# Side-chain swaps in a minibinder against a predicted phage kinase

The surface covered by the binder was a group of helices and adjoining loops, with a proline-containing ridge, a hydrophobic patch beside an exposed aspartate, and a lysine-bearing edge. It belonged to a predicted kinase from unclassified Caudoviricetes, and the sequence used may represent one domain of that protein. The binder was a helical minibinder of 71 residues. All structures and outcomes were computed, and none was measured experimentally.

Target sequence: MNQPQLIVMVGLPGSGKDYWIDQFMKQNPGQKWHVASSDAIIEAIAAEQGKTYSDVFDSASKLAMKRMDSEVTEAIKNRENIIWNQTNMAPGKRKSILSRFPKEYIKKAVVVTADPDVHRYRLKNRADTTGKSIPGHVIKSMRDNYVEPTREEGFDEIIHVDNT

Starting binder sequence: SSEKALEMAKKIYAQSSEALKEVRKLKEEVKNDKSIKDGMKKFYAEQIVEQFGLDPKYRKSLEKAAIKLLQ

This is the structural model for those sequences.
Amino acid sequence: MNQPQLIVMVGLPGSGKDYWIDQFMKQNPGQKWHVASSDAIIEAIAAEQGKTYSDVFDSASKLAMKRMDSEVTEAIKNRENIIWNQTNMAPGKRKSILSRFPKEYIKKAVVVTADPDVHRYRLKNRADTTGKSIPGHVIKSMRDNYVEPTREEGFDEIIHVDNT
Amino acid sequence: SSEKALEMAKKIYAQSSEALKEVRKLKEEVKNDKSIKDGMKKFYAEQIVEQFGLDPKYRKSLEKAAIKLLQ
Repeated sequence: MNQPQLIVMVGLPGSGKDYWIDQFMKQNPGQKWHVASSDAIIEAIAAEQGKTYSDVFDSASKLAMKRMDSEVTEAIKNRENIIWNQTNMAPGKRKSILSRFPKEYIKKAVVVTADPDVHRYRLKNRADTTGKSIPGHVIKSMRDNYVEPTREEGFDEIIHVDNT
Repeated sequence: SSEKALEMAKKIYAQSSEALKEVRKLKEEVKNDKSIKDGMKKFYAEQIVEQFGLDPKYRKSLEKAAIKLLQ
């Protein structure tokens, strides 16, 4: 029986998680992956309206999160491979994600980092192109309180990626 | 044991206090920023609370307190 896989992305906003996912899927074209991302849904709504992420967030965010949750529930029911594409920097968040998956899922964490200068540039460019502006104090809080994923949390494999 | 329960309560209180302290700093950073809508401010407060690693059953009540503090 082919075991389904869960990949939990871990990384700051602007660390390059989306780029890694794109490369991973290109390198594995015979595999079907469901990419779970509420940000992608919000960005799609913004693009459809010719607006920025920030412009639509208040009206779109609740719907996007509900759609992501429904999509994940269905994907798990169908034993699909899933990439959970959010920051997932907190162990409590990762625990909540893992608790949704049956034991037959192979569970992996992919930790994406970038040099501070590259990360700063990417955050500025993202704000300019998408309107998604993240207050400096949120980034600082994520960085200061980050706890690396561990196998004791329930991961079968933890992969570290320098996306500088 | 009641000793173990007390230690857990102290830890939860300390984590909660630190999370709310950071939410106050967020509030000051964004209070006059017209590019950040109210829903986004609430989302960012929830993100801060999430980083403190609380058990999910305590995290929800702390999120509500954080959102109330933003007001």

In the starting model, binder Leu26, Glu29, Val30, Ile36 and Tyr44 gathered around target Pro135 on the ridge. Binder Met40 and Phe43, in helix 2, lay against target Phe57, while the backbone at the start of that helix hydrogen-bonded to target Asp58. A script chose the swaps, and each trial was built on and compared with the best design so far, termed the current lead.

## 1. K37V

K37V was predicted to be strongly affinity-reducing. Binder Lys37, in the loop just before helix 2, had only grazed target Ser54 and Asp58, yet the valine variant could not be placed reliably on the target. Such light contacts did not explain the loss, although a β-branched, nonpolar residue may have suited the turn into the helix poorly. The starting design remained the current lead.

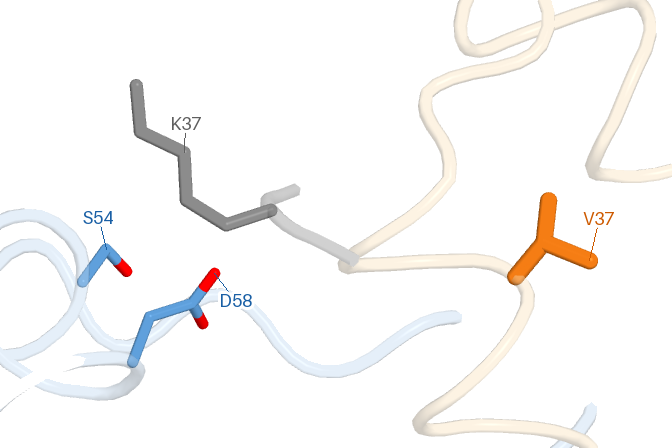
K37V laid onto the earlier design's pose, with the old side chain in gray, the new one in orange, and target Ser54 and Asp58 in blue. In every panel, a dashed line is a polar contact in that particular model; a bond that most other predictions lack is treated as absent in the text.

## 2. E29N

Owing to E29N, the modelled complex weakened sharply. Binder Glu29, in helix 1, had rested against target Pro135 and His137 and hydrogen-bonded to the backbone of Gly136 and His137. With asparagine, no dependable binding geometry emerged. The shorter, neutral side chain probably could not replace a carboxylate at the start of a target helix, where exposed backbone amides favor negative charge. The swap was discarded.

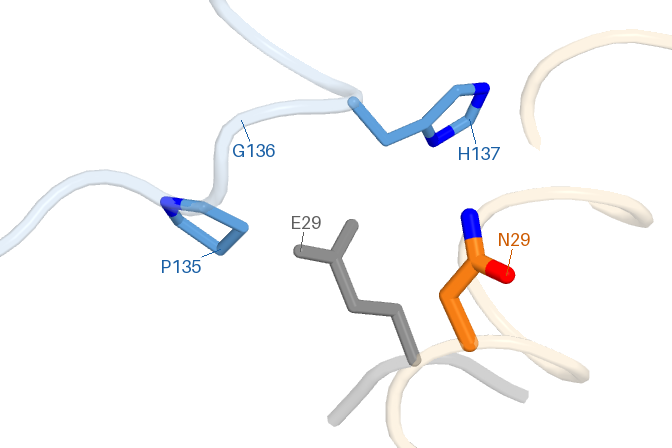
E29N beside target Pro135, Gly136 and His137.

## 3. K37S

When the binder took on K37S, its predicted engagement with the target was enhanced. Binder Ser37 formed a hydrogen bond to target Asp58, which the lysine had merely brushed. A small hydroxyl side chain plausibly fitted the turn while presenting a donor close to the carboxylate. Elsewhere, binder Glu50 lost contact with target Lys93. This variant became the current lead.

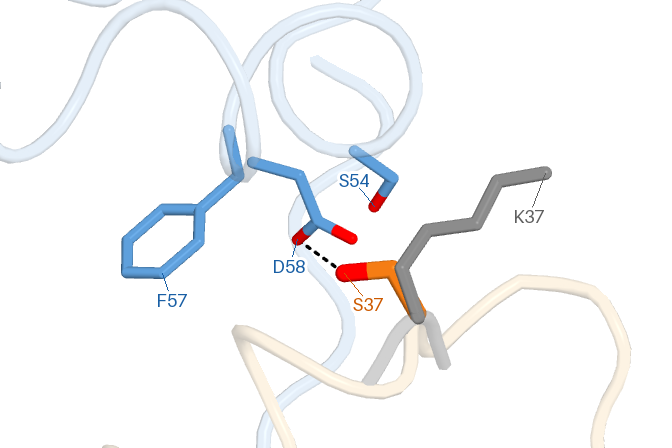
K37S with target Ser54, Phe57 and Asp58.

## 4. S37Q

The computed affinity conferred by S37Q trailed that of the current lead. In place of the serine's bond to target Asp58, binder Gln37 lay against that residue and hydrogen-bonded to the backbone of target Ser54, Asp55 and Asp58. These broader contacts did not account for the decline; the cost of ordering a long, flexible side chain may have outweighed them. Ser37 was retained.

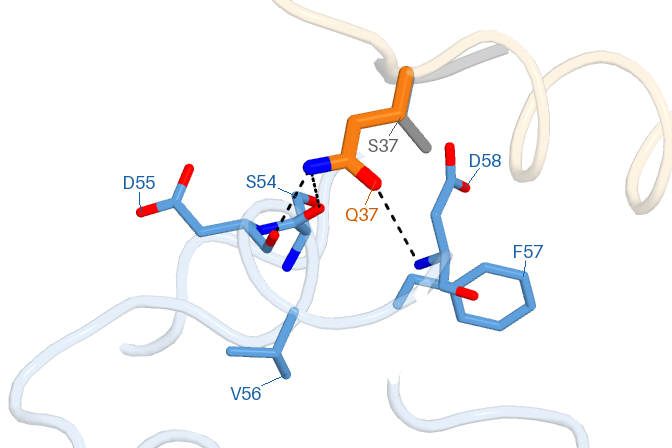
S37Q alongside target Ser54, Asp55, Val56, Phe57 and Asp58.

## 5. I48M and F52I

The variant carrying I48M and F52I was predicted to bind about as well as the current lead. In binder helix 2, Ile48 had contacted target Val138, whereas Met48 reached target His137 and Ser141. Binder Phe52 had rested on target Asn145, which Ile52 scarcely reached. Both swaps may have been neutral, or their effects may have cancelled. Neither was carried forward.

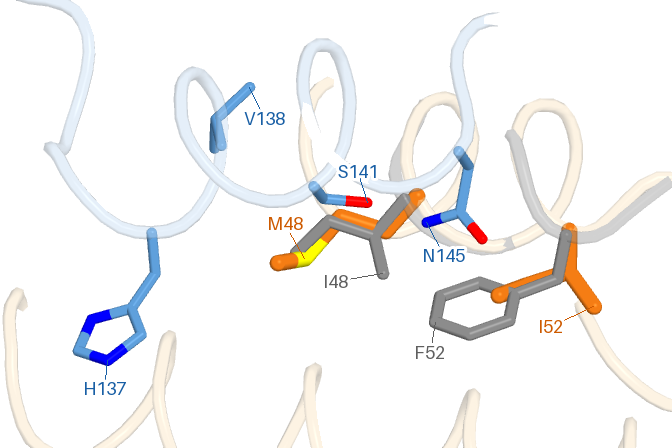
I48M and F52I with target His137, Val138, Ser141 and Asn145.

## 6. E22T and L26Q

E22T and L26Q together were computed to be strongly affinity-reducing. In helix 1, binder Glu22 had made marginal contact with target His137, and binder Leu26 had sat against target Pro135. The variant had no well-defined position on the target. A polar amide may have been a poor partner for the proline ring, but the effect of shortening and neutralizing residue 22 could not be separated from it. Both swaps were dropped.

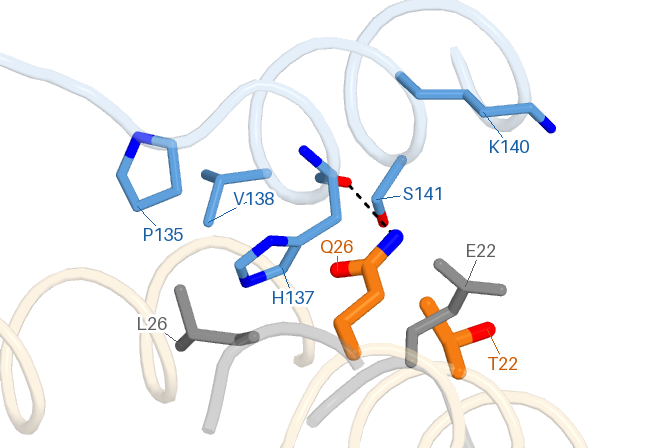
E22T and L26Q near target Pro135, His137, Val138, Lys140 and Ser141.

## 7. F52H

Owing to F52H, the predicted complex strengthened. Binder His52 lay against target Asn145, as the phenylalanine had. Nearby, binder Glu22 gained hydrogen bonds to target Ser141 and Asn145, and binder Gln51 also came against Asn145. Histidine kept a flat ring while adding polarity, which may have suited this polar helix face and let neighboring side chains settle onto it. F52H joined K37S in the current lead.

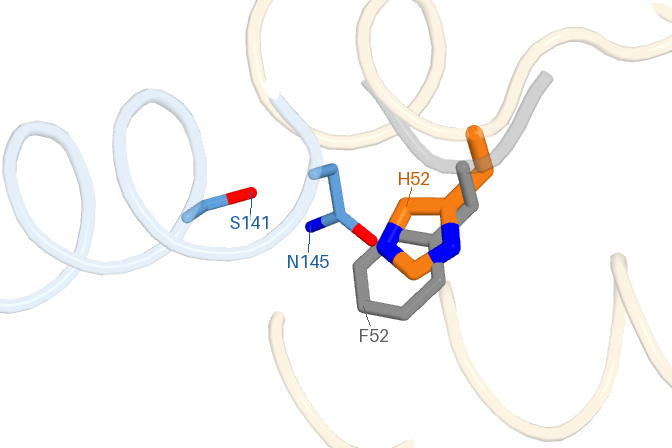
F52H with target Ser141 and Asn145.

## 8. D38P

With D38P, the binder's engagement with the target was expected to be preserved. Binder residue 38, at the start of helix 2, only skimmed target Asp58 as either aspartate or proline. Proline is often tolerated in the first turn of a helix, and removing a negative charge near Asp58 brought no evident benefit. The current lead was unchanged.

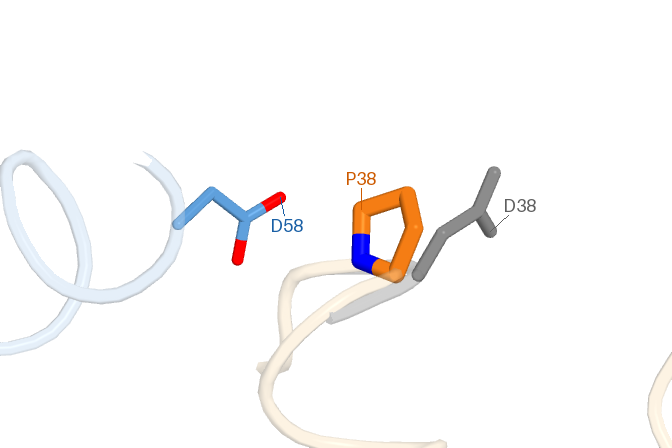
D38P next to target Asp58.

## 9. L26N and G39I

The predicted affinity conferred by L26N and G39I fell far below that of the current lead. Binder Leu26 had covered target Pro135, and the backbone of binder Gly39 had hydrogen-bonded to target Asp58. The variant yielded no trustworthy bound arrangement. Isoleucine may have crowded the close approach that glycine allowed, and asparagine may have matched the proline poorly, but neither swap was tested alone. Both were rejected.

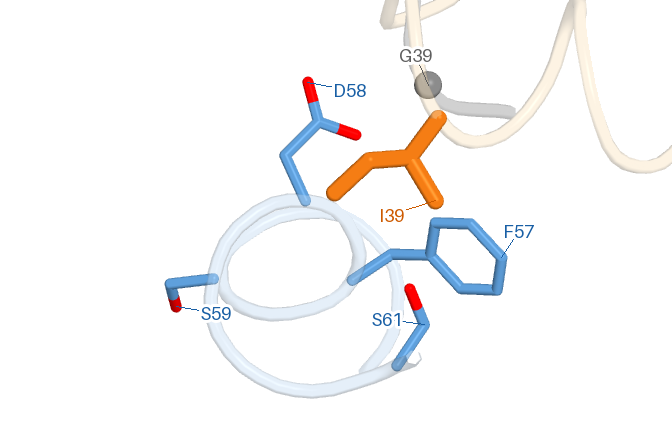
G39I laid onto the earlier design's pose, with target Phe57, Asp58, Ser59 and Ser61.

## 10. Q51A

The Q51A variant bound about as well as the current lead in the model. Binder Gln51, in helix 2, had contacted target Met142 and Asn145, while Ala51 sat against Ser141 and Met142. Binder Glu22 traded its bonds to target Ser141 and Asn145 for a hydrogen bond to His137 and a salt bridge with Lys140. Binder Glu29 exchanged a hydrogen bond to target His137 for packing against it. These rearrangements may have balanced out, and Gln51 was kept.

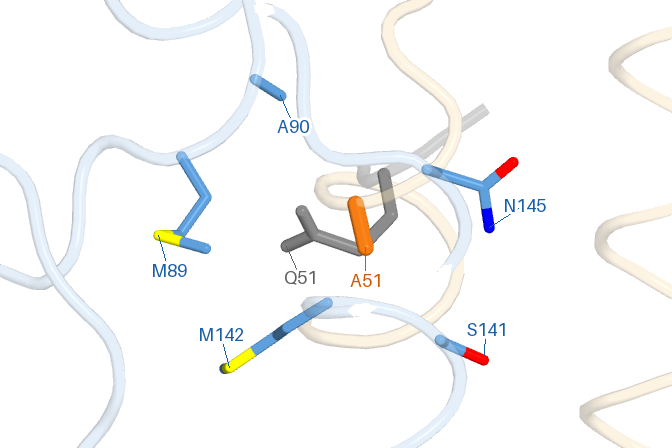
Q51A among target Met89, Ala90, Ser141, Met142 and Asn145.

## 11. L26T

L26T was predicted to be affinity-neutral. Binder Thr26 maintained the leucine's contact with target Pro135, presumably through its methyl group. The position therefore did not require leucine and tolerated some polarity, a further reason not to assign the losses in trials 6 and 9 to residue 26 alone. Leu26 stayed in the current lead.

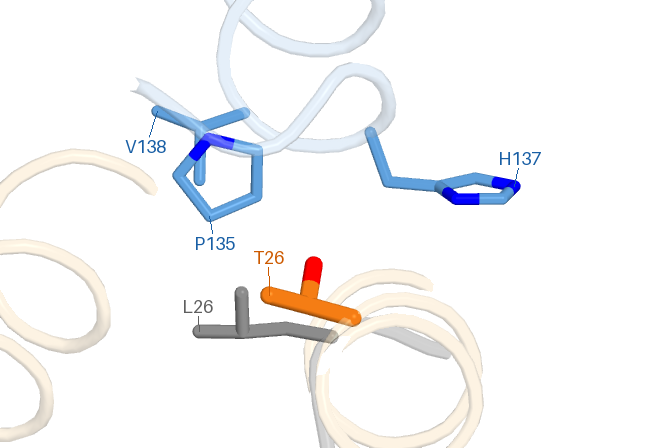
L26T with target Pro135, His137 and Val138.

## 12. Y44E

As a result of Y44E, the computed complex weakened greatly. Binder Tyr44, in helix 2, had spanned target Ile134, Pro135 and Val138 and hydrogen-bonded to the backbone of target Ser133. Glu44 retained only the contact with Val138, and binder Met40 lost its hold on target Ser54. Replacing a broad aromatic ring with a carboxylate probably both uncovered nonpolar surface and placed a charge against it. The swap was discarded.

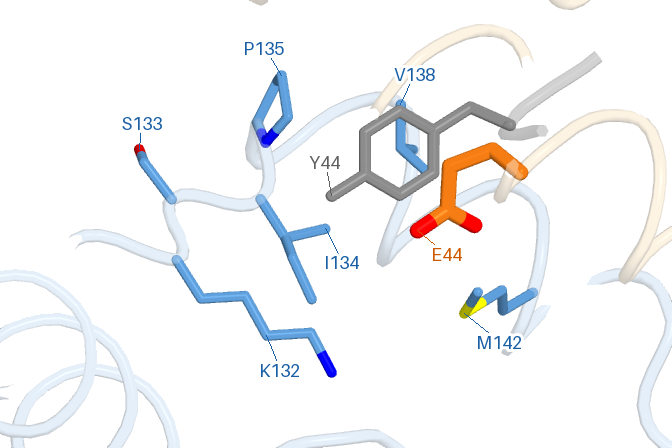
Y44E with target Lys132, Ser133, Ile134, Pro135, Val138 and Met142.

## 13. K25E and G53D

When the binder took on K25E and G53D, its modelled engagement with the target was enhanced. In helix 1, binder Glu25 rested on target His137, as the lysine had. Binder Gly53, in the loop after helix 2, had lacked a consistent partner, whereas Asp53 met target Pro91 and hydrogen-bonded to the backbone of Gly92. Binder Gln51 also gained contact with target Ser141.

The aspartate may have capped the start of a target helix, and the glutamate may have improved charge complementarity near His137. Their separate contributions were not resolved, and both entered the current lead.

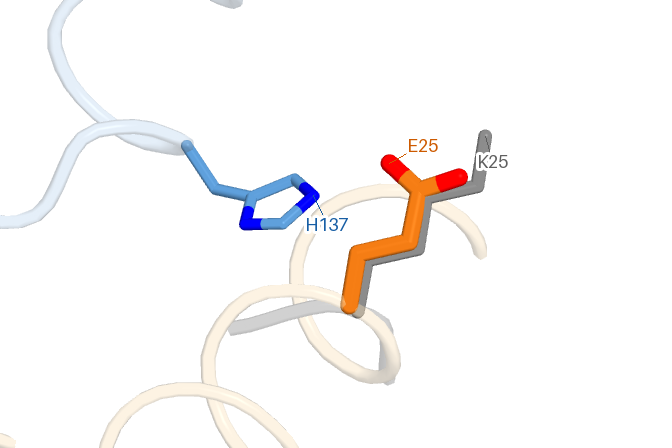
K25E beside target His137.

## 14. D38P

The affinity predicted for D38P, now in the updated background, roughly equalled that of the current lead. Both Asp38 and Pro38 in the binder again made only glancing contact with target Asp58, consistent with a side chain that contributed little to the interface. The swap was not adopted.

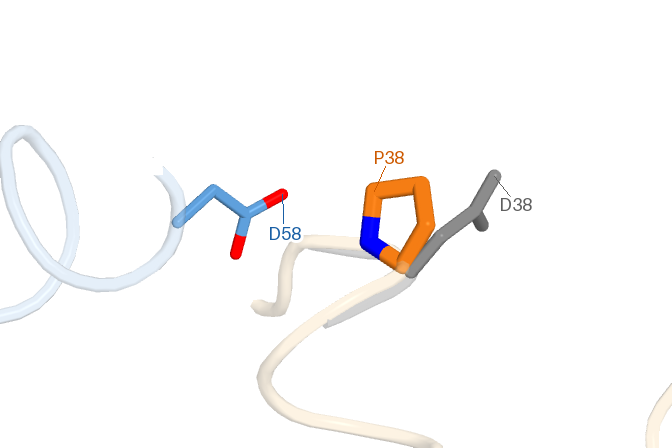
D38P with target Asp58.

## 15. Q51A

The Q51A variant was again expected to bind about as well as the current lead. Binder Gln51 had lain against target Ser141, Met142 and Asn145, all of which alanine hardly reached. Binder Glu22 also lost its packing on Ser141 and its bond to Asn145. New contacts of binder Gln47, Ile48 and Asp53 with target Met142, Val138 and Ala90, respectively, may have compensated. Gln51 was retained.

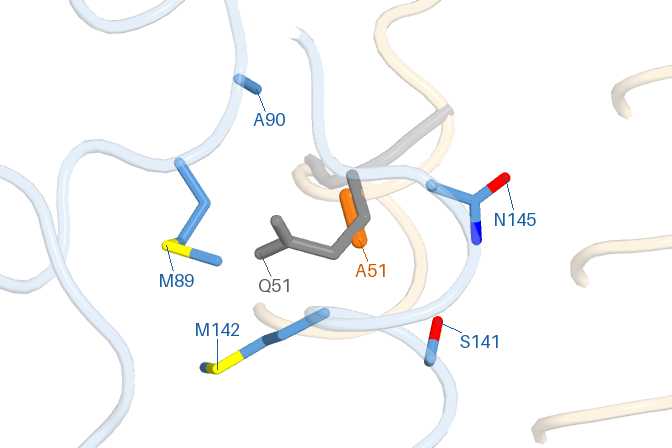
Q51A near target Met89, Ala90, Ser141, Met142 and Asn145.

## 16. S35R

S35R was computed to be affinity-neutral. Binder Ser35, in the loop between helices 1 and 2, had brushed target Ser54. Arg35 extended toward target Ser133 as well but engaged neither firmly, suggesting that it remained largely in solvent. The swap was not carried forward.

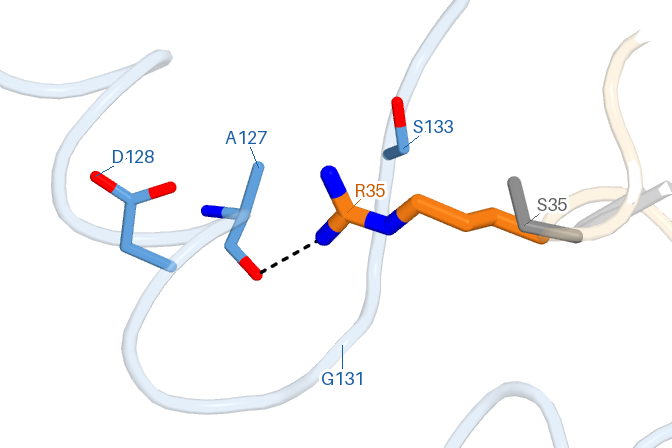
S35R with target Ala127, Asp128, Gly131 and Ser133.

## Final design and target preferences

The best design came from trial 13 and carried K25E, K37S, F52H and G53D. It was predicted to bind far better than the starting design, and its interface was modelled with confidence.

Final binder sequence: SSEKALEMAKKIYAQSSEALKEVRELKEEVKNDKSISDGMKKFYAEQIVEQHDLDPKYRKSLEKAAIKLLQ

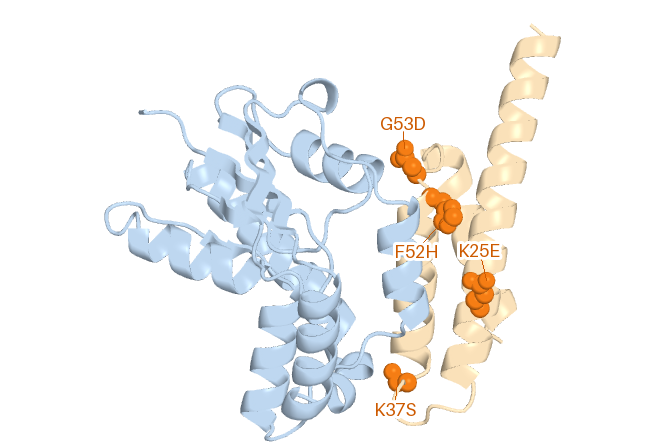
The whole final complex, with the target in pale blue, the binder in pale orange and the side chains that differ from the start as orange spheres.

The predictions favored nonpolar cover for the ridge around target Pro135, supplied by binder Leu26, Val30, Ile36 and the aromatic Tyr44, with threonine tolerated at position 26. Binder Met40 and Phe43 covered the patch around target Phe57, although neither was varied.

Around this core, the models favored closely fitted polar groups. Binder Glu29 offered a long acidic side chain to the backbone of target Gly136 and His137, the small Ser37 and the Gly39 backbone met target Asp58, and the polar ring of His52 joined Glu22 at target Asn145. Acidic residues at binder positions 25 and 53 were favored as a pair. Binder positions 35, 38 and 51 were indifferent to the swaps tried.

The predictions disfavored asparagine at binder position 29, glutamate at 44, and valine or, less severely, glutamine at 37. They also weighed heavily against E22T combined with L26Q, and L26N combined with G39I.